Client: A tyrosine sits on a helix at the target site, close to a pair of valines. The target is the ATP-dependent Clp protease adaptor ClpS from Planctomycetaceae: MIATPDVSEPEAQVRPKHRAEPSKTKPKKQPQYAVIVLNDDLHTYDYVIEALCRVCGHSVVSAYQLAKEVDETGRAIVWTGTLELAELKRDQLRGFGPDTYARQPVEFPLGVVIEPLPA

The starting minibinder, our first reference, is: SEESEKELRQFKRVLTFFLRNRLISIEEGEKLEKEVIANIGNPEKGNEIMIEFLDRQLEKVDDPDNRKEIKELKKLAEEQRDEVVRKRAQ

Folding the sequences together gives this model.
Amino acid sequence: MIATPDVSEPEAQVRPKHRAEPSKTKPKKQPQYAVIVLNDDLHTYDYVIEALCRVCGHSVVSAYQLAKEVDETGRAIVWTGTLELAELKRDQLRGFGPDTYARQPVEFPLGVVIEPLPA
Amino acid sequence: SEESEKELRQFKRVLTFFLRNRLISIEEGEKLEKEVIANIGNPEKGNEIMIEFLDRQLEKVDDPDNRKEIKELKKLAEEQRDEVVRKRAQ
Repeated sequence: MIATPDVSEPEAQVRPKHRAEPSKTKPKKQPQYAVIVLNDDLHTYDYVIEALCRVCGHSVVSAYQLAKEVDETGRAIVWTGTLELAELKRDQLRGFGPDTYARQPVEFPLGVVIEPLPA
Repeated sequence: SEESEKELRQFKRVLTFFLRNRLISIEEGEKLEKEVIANIGNPEKGNEIMIEFLDRQLEKVDDPDNRKEIKELKKLAEEQRDEVVRKRAQ
């Protein structure tokens, strides 16, 4: 079971907006997708933190807060962006490898899904 | 480098231990991480930052199991710092 600190945590940081200069016409904002990690009872905090740091570029503290949110609420948004990149992040998280921090290695993949975000 | 990777892995382990056991606040964790990241590329300094942090925690933490783990974490950081210094002198 993943431990829970008492401090309320903010949602995963949405990547700062960086707008390319528009061309001749103002393009519509691309749809955004959330990569979401789902809780299970077997993957350790250490594993989840390492995966989020390495795949999604989170700081250790931010990754801890996300792991805590997964533990407490059942899920957390860990990355947002375009569909193709979201699919890459999902696949990298699912394929991160076995959790060897647990006393019995956890061989099955981390539960990860993608959901569209409102425009 | 191999030394920087060892330092960062140890740092993740230190921070995870303290946050999970509620031995520090999120703000305290962020301050420590900022300090370690500011010295990335200098693993001697990074390990010294961790050693000083762990010593400060030993002044506050009374639980014997937590104290044992903190001492083990400190020993590892000291070994890594000493290895960096030794390799530099060669």

Consultant: The structures, and whether binding rises or falls, come from computation, with no measurement to confirm them. The binder's first two helices face that tyrosine, Y64, the valines V60 and V61, and a neighboring target helix running from Y45 to R54.

Client: What does L15A+L19I do? On the first helix, L15 rests on target V60 and V61, and L19 on Y64.

Consultant: Computed binding goes down sharply, and no reliable pose emerges. Alanine shortens one side chain and isoleucine reshapes the other, so either could loosen the hydrophobic fit.

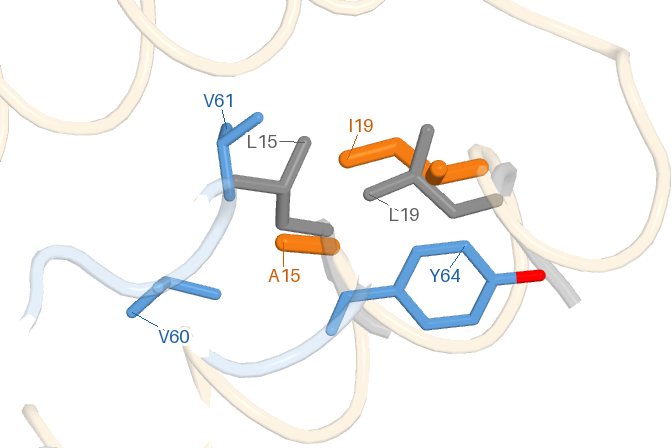
L15A+L19I near target V60, V61 and Y64, with old side chains gray, new ones orange and target residues blue. Only one of the repeated predictions is pictured each time, with dashes for its possible hydrogen bonds; some don't hold up in repeat predictions, and the text doesn't count them.

Client: And L19Y+R22L? L19 meets target Y64, while R22, in a loop, has no lasting contact.

Consultant: This mutant is far less likely to bind, by the model. Its placement is uncertain; tyrosine may be too bulky there, but the swaps can't be separated.

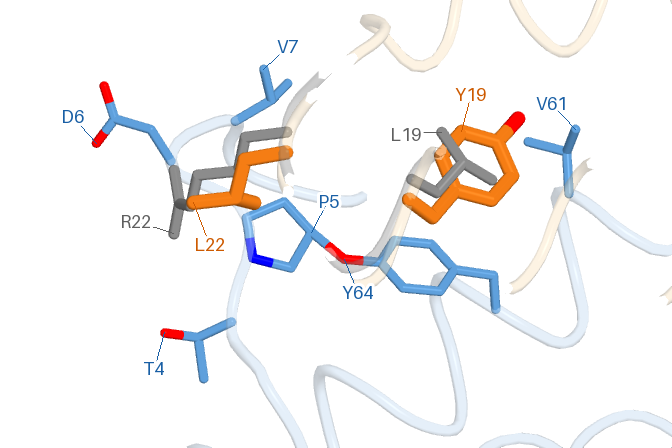
L19Y+R22L laid onto the reference pose, with target T4 to V7, V61 and Y64.

Client: E30 lies against target V61 from the second helix. What about E30P?

Consultant: It is predicted to destabilize the complex severely, leaving no convincing pose. Proline lacks a backbone NH and probably disrupts the helix.

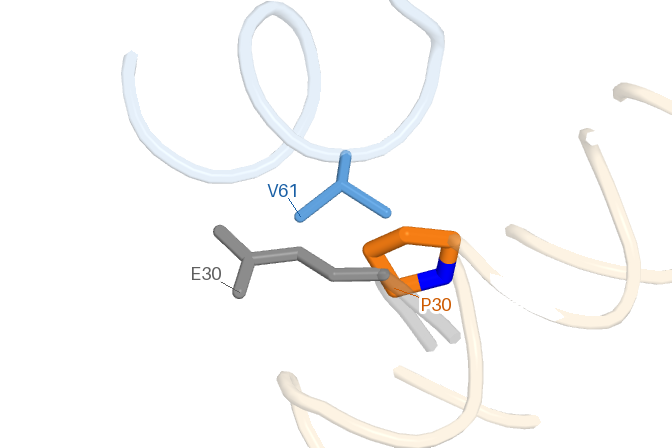
E30P beside target V61.

Client: Its neighbor G29 only grazes target V61. How does G29I fare?

Consultant: Predicted affinity falls steeply, and the binder finds no clear seat. There may be no room for a branched side chain where glycine has none.

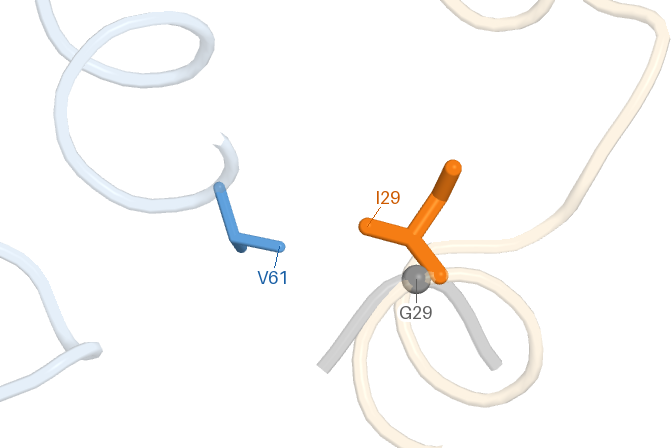
G29I beside target V61.

Client: On the first helix, T16 touches target I49, and R20 lies on Y45 and Y64. What about T16Y+R20W?

Consultant: Predicted binding is greatly reduced, without a trustworthy pose. Two large rings a turn apart could crowd the interface.

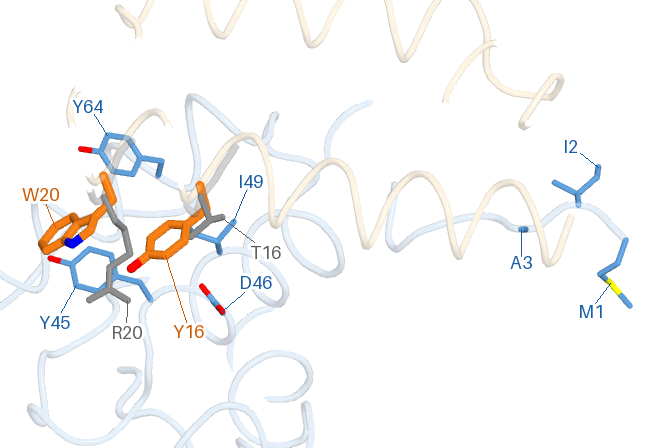
T16Y+R20W with target Y45, D46, I49 and Y64.

Client: Next is K12A+E33R. K12 contacts target C53 and V60. E33, on the second helix, touches S59 and V60 and hydrogen-bonds to the backbone of V60 and V61.

Consultant: Computed binding drops a long way, and the pose is unresolved. Arginine cannot accept hydrogen bonds from backbone NH groups as a carboxylate can, and alanine offers less packing. Either may matter.

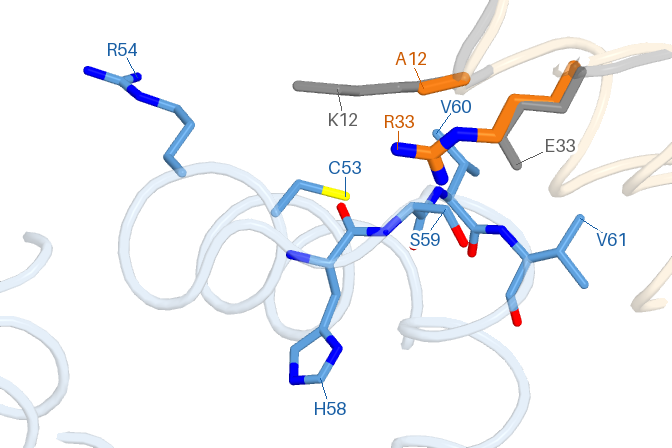
K12A+E33R laid onto the reference pose, near target C53, R54 and S59 to V61.

Client: What of L15V+R22M, changing the leucine on target V60 and V61 and the free loop arginine?

Consultant: Predicted binding is essentially unchanged, so the reference stays. V15 keeps V60 but loses V61, M22 makes no steady contact, and binder K12 nears the like charge of target R54. A somewhat smaller hydrophobic residue seems adequate at 15.

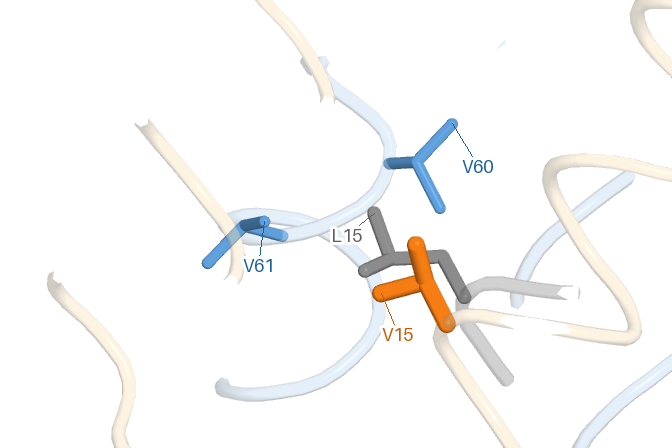
L15V beside target V60 and V61.

Client: And L15M+E30M? Both old residues touch target V61, and L15 also touches V60.

Consultant: The mutant is much less likely to bind, by the model, and has no dependable pose. Flexible methionines may fit the valines poorly, though either swap could be responsible.

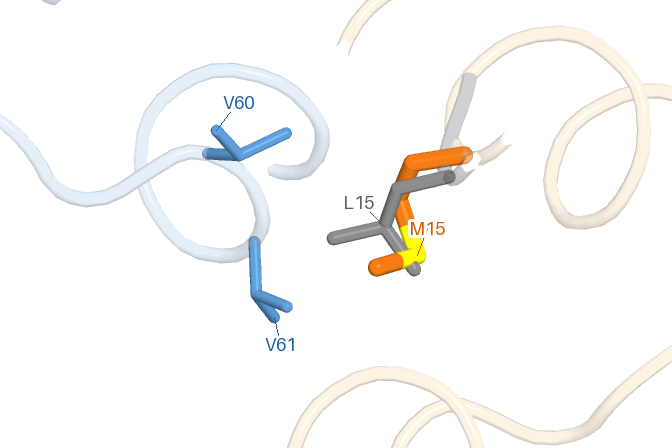
L15M beside target V60 and V61.

Client: K12A+E33N again changes the lysine on target C53 and V60 and the glutamate bonded to the valines' backbone. What happens?

Consultant: Predicted affinity falls heavily, with no settled pose. Asparagine is shorter and neutral and may miss those bonds, but K12A again clouds the cause.

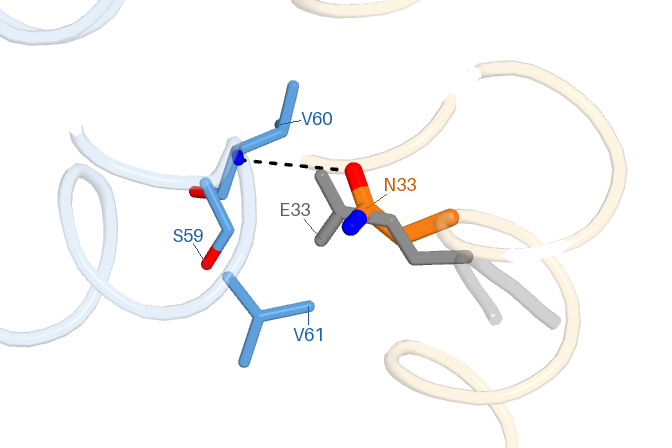
E33N beside target S59, V60 and V61.

Client: How about R20V+E33L, replacing the arginine on target Y45 and Y64 along with that same glutamate?

Consultant: The pair is predicted to destabilize the complex strongly, and no firm pose appears. Leucine's side chain cannot hydrogen-bond, and valine has little of arginine's reach, so both are suspects.

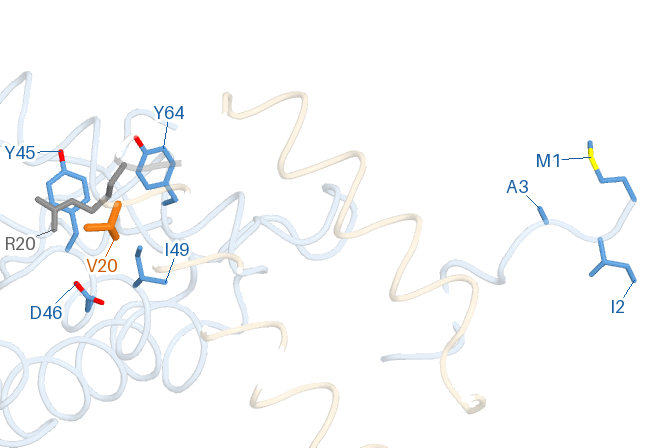
R20V with target Y45, D46, I49 and Y64.

Client: What about E7L+K12L, on the first helix? E7 has no steady partner, and K12 lies on target C53 and V60.

Consultant: Computed binding goes up, and this becomes the reference. L12 packs against target D46, I49 and E50, L7 stays clear, and binder E5 gains a salt bridge to target R54. Leucine probably suits the nonpolar parts of that helix, though neither swap is tested alone.

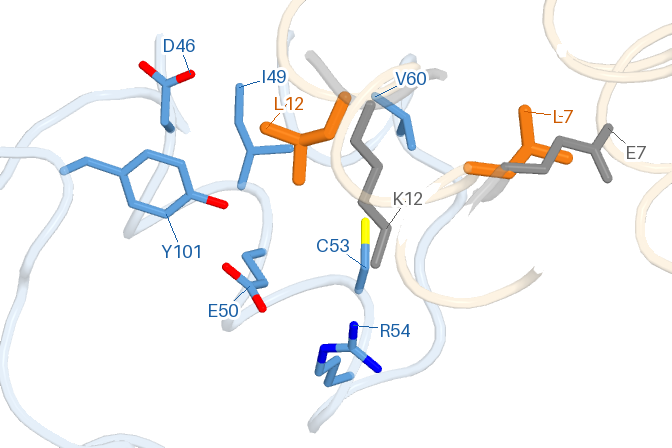
E7L+K12L with target D46, I49, E50, C53, R54 and V60.

Client: From there, F11Q+L19K? F11 touches target V60, and L19 lies on Y64, with a backbone hydrogen bond to it.

Consultant: Predicted binding is much reduced, and the binder sits differently. Q11 has no steady contact, while K19 lies near target K68. Lost hydrophobic packing and repulsion between the lysines are plausible causes.

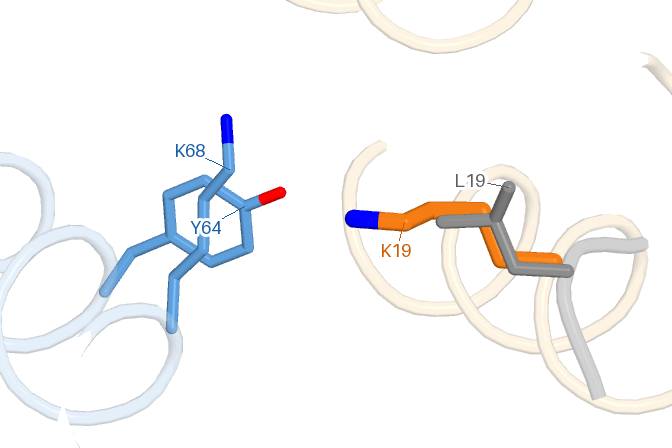
L19K near target Y64 and K68, with the old binder laid onto the new pose.

Client: And R9N+R20K? On the first helix, R9 forms a salt bridge with target E50 and a hydrogen bond with Y101, but sits near positive R54. R20 rests on Y45 and Y64.

Consultant: Predicted affinity rises, and both swaps join the reference. N9 hydrogen-bonds to target R54, and K20 forms a salt bridge with D46. Binder T16 gains target D46 as L12 loses it, and L19 gains V61. Better charge matching at both ends of the patch is the likely reason.

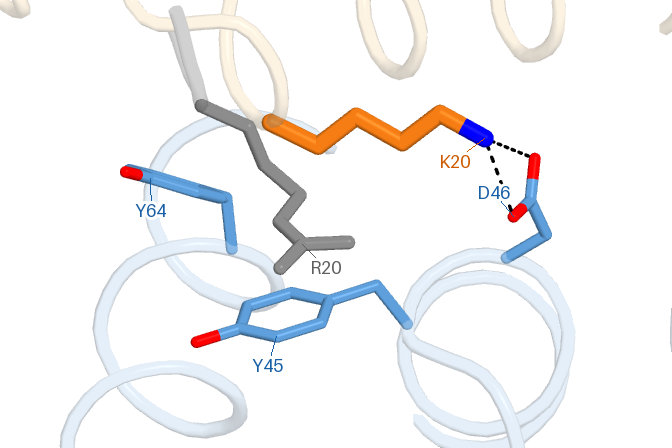
R20K with target Y45, D46 and Y64.

Client: L12 now touches target E50 and C53, and L19 touches V61 and Y64. What does L12N+L19W do?

Consultant: Computed binding goes far down, with no credible pose. Asparagine gives up nonpolar surface, and tryptophan may overfill the space beside Y64.

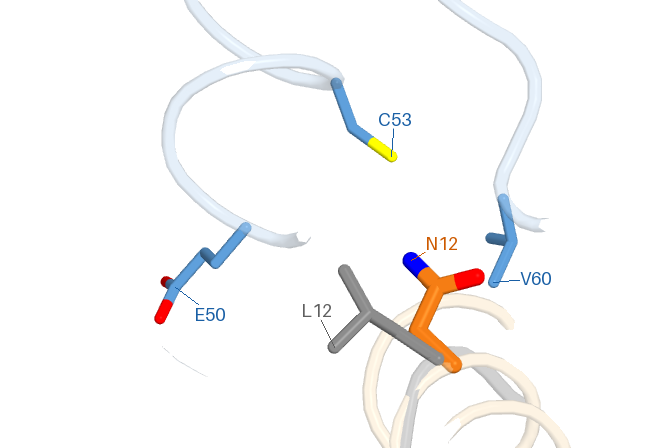
L12N laid onto the reference pose, near target E50, C53 and V60.

Client: What about R22I+E33D? R22 is now near target K68, and E33 still bonds to the backbone of V60 and V61.

Consultant: It is far less likely to bind, by the model, and the pose is undefined. Aspartate keeps the charge but is one carbon shorter, so reach may matter, although R22I could contribute.

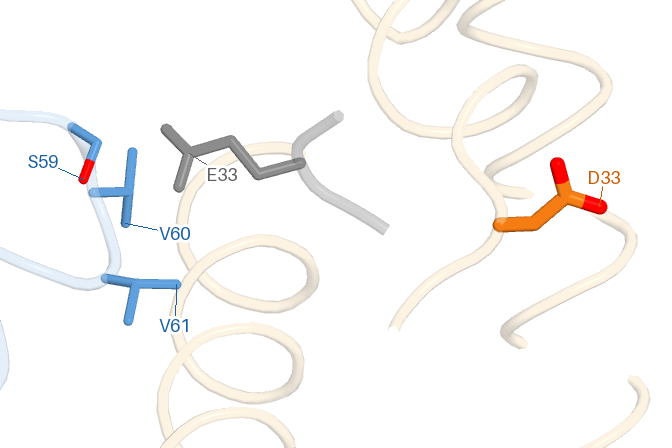
E33D laid onto the reference pose, beside target S59, V60 and V61.

Client: And L12Y+L15Y, where L12 meets target E50 and C53, and L15 meets V60?

Consultant: Predicted binding is sharply reduced, and no placement is convincing. The rings are probably too large for the space around V60.

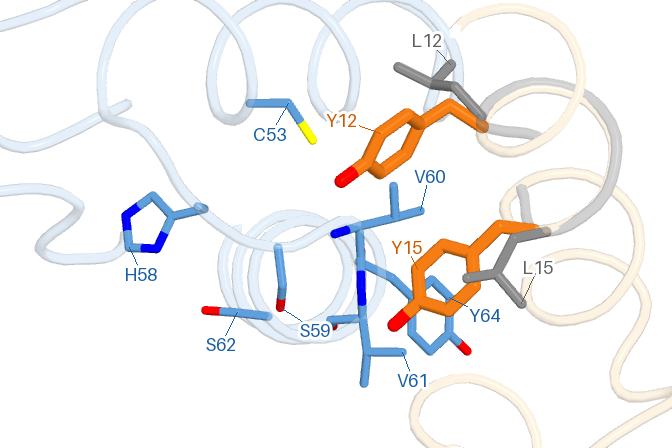
L12Y+L15Y laid onto the reference pose, near target C53, H58 to S62 and Y64.

Client: What does L19Y do alone, replacing the leucine on target V61 and Y64?

Consultant: Predicted affinity falls drastically, again without a reliable pose. This time the swap is isolated. With isoleucine, lysine and tryptophan also faring badly in pairs, the spot seems to favor leucine's particular shape.

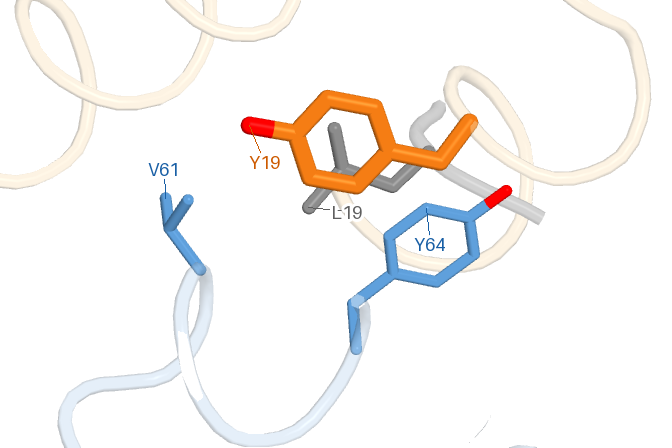
L19Y beside target V61 and Y64.

Client: How about F11L, at the phenylalanine touching target V60?

Consultant: It is predicted to stabilize the complex and enters the reference. L11 has no steady target contact, so the contacts don't explain the gain. Less bulk might let the helix settle.

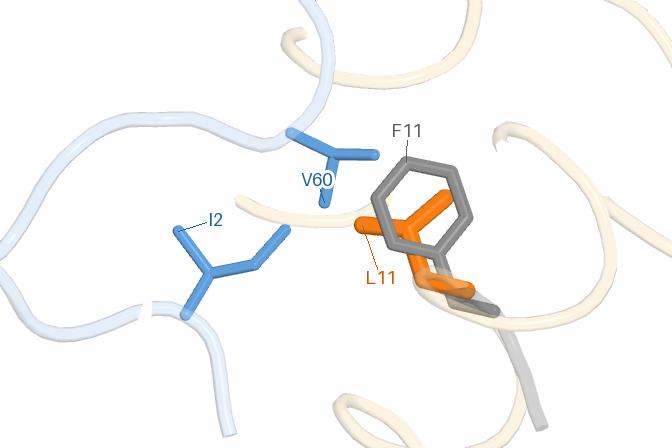
F11L with target I2 and V60.

Client: And L8A+N9D? On the first helix, L8 touches target M1 and I2, and N9 hydrogen-bonds to R54.

Consultant: Predicted binding is about unchanged, and the reference stands. A8 loses its contacts, while D9 forms a salt bridge with R54. The effects may cancel, or both may be small.

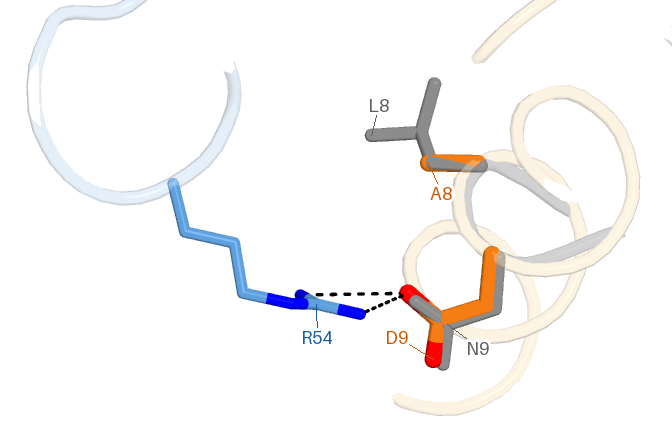
L8A+N9D near target R54, with the old binder laid onto the new pose.

Client: Which design comes out best?

Consultant: The one carrying E7L+R9N+F11L+K12L+R20K, with a confidently modelled interface and predicted binding far above the start: SEESEKLLNQLLRVLTFFLKNRLISIEEGEKLEKEVIANIGNPEKGNEIMIEFLDRQLEKVDDPDNRKEIKELKKLAEEQRDEVVRKRAQ

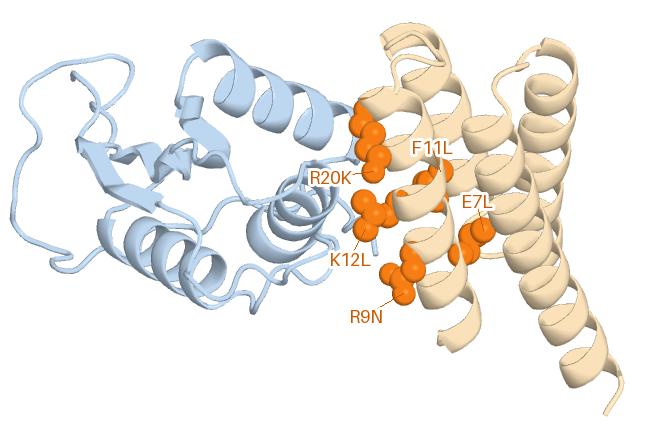
The final complex, with the target pale blue, the binder pale orange and side chains that differ from the start as orange spheres.

Client: So what does this target want?

Consultant: The predictions favor moderate-sized aliphatic side chains at the center: binder L12 on target M1, E50 and V60, leucine or valine at 15 on V60, and L19 on V61 and Y64. Binder I26, never varied, covers target V61, Y64 and Q65, while T16 meets D46 and I49. Leucine beats phenylalanine at 11.

Around that center, they favor binder E33 against the backbone of target V60 and V61, asparagine or aspartate at 9 facing R54, and lysine at 20 facing D46, though all this rests on paired swaps.

They argue most directly against tyrosine at 19, isoleucine at 29 and proline at 30. Paired swaps also warn against aromatic rings at 12, 15, 16 and 20, lysine at 19, and replacing E33.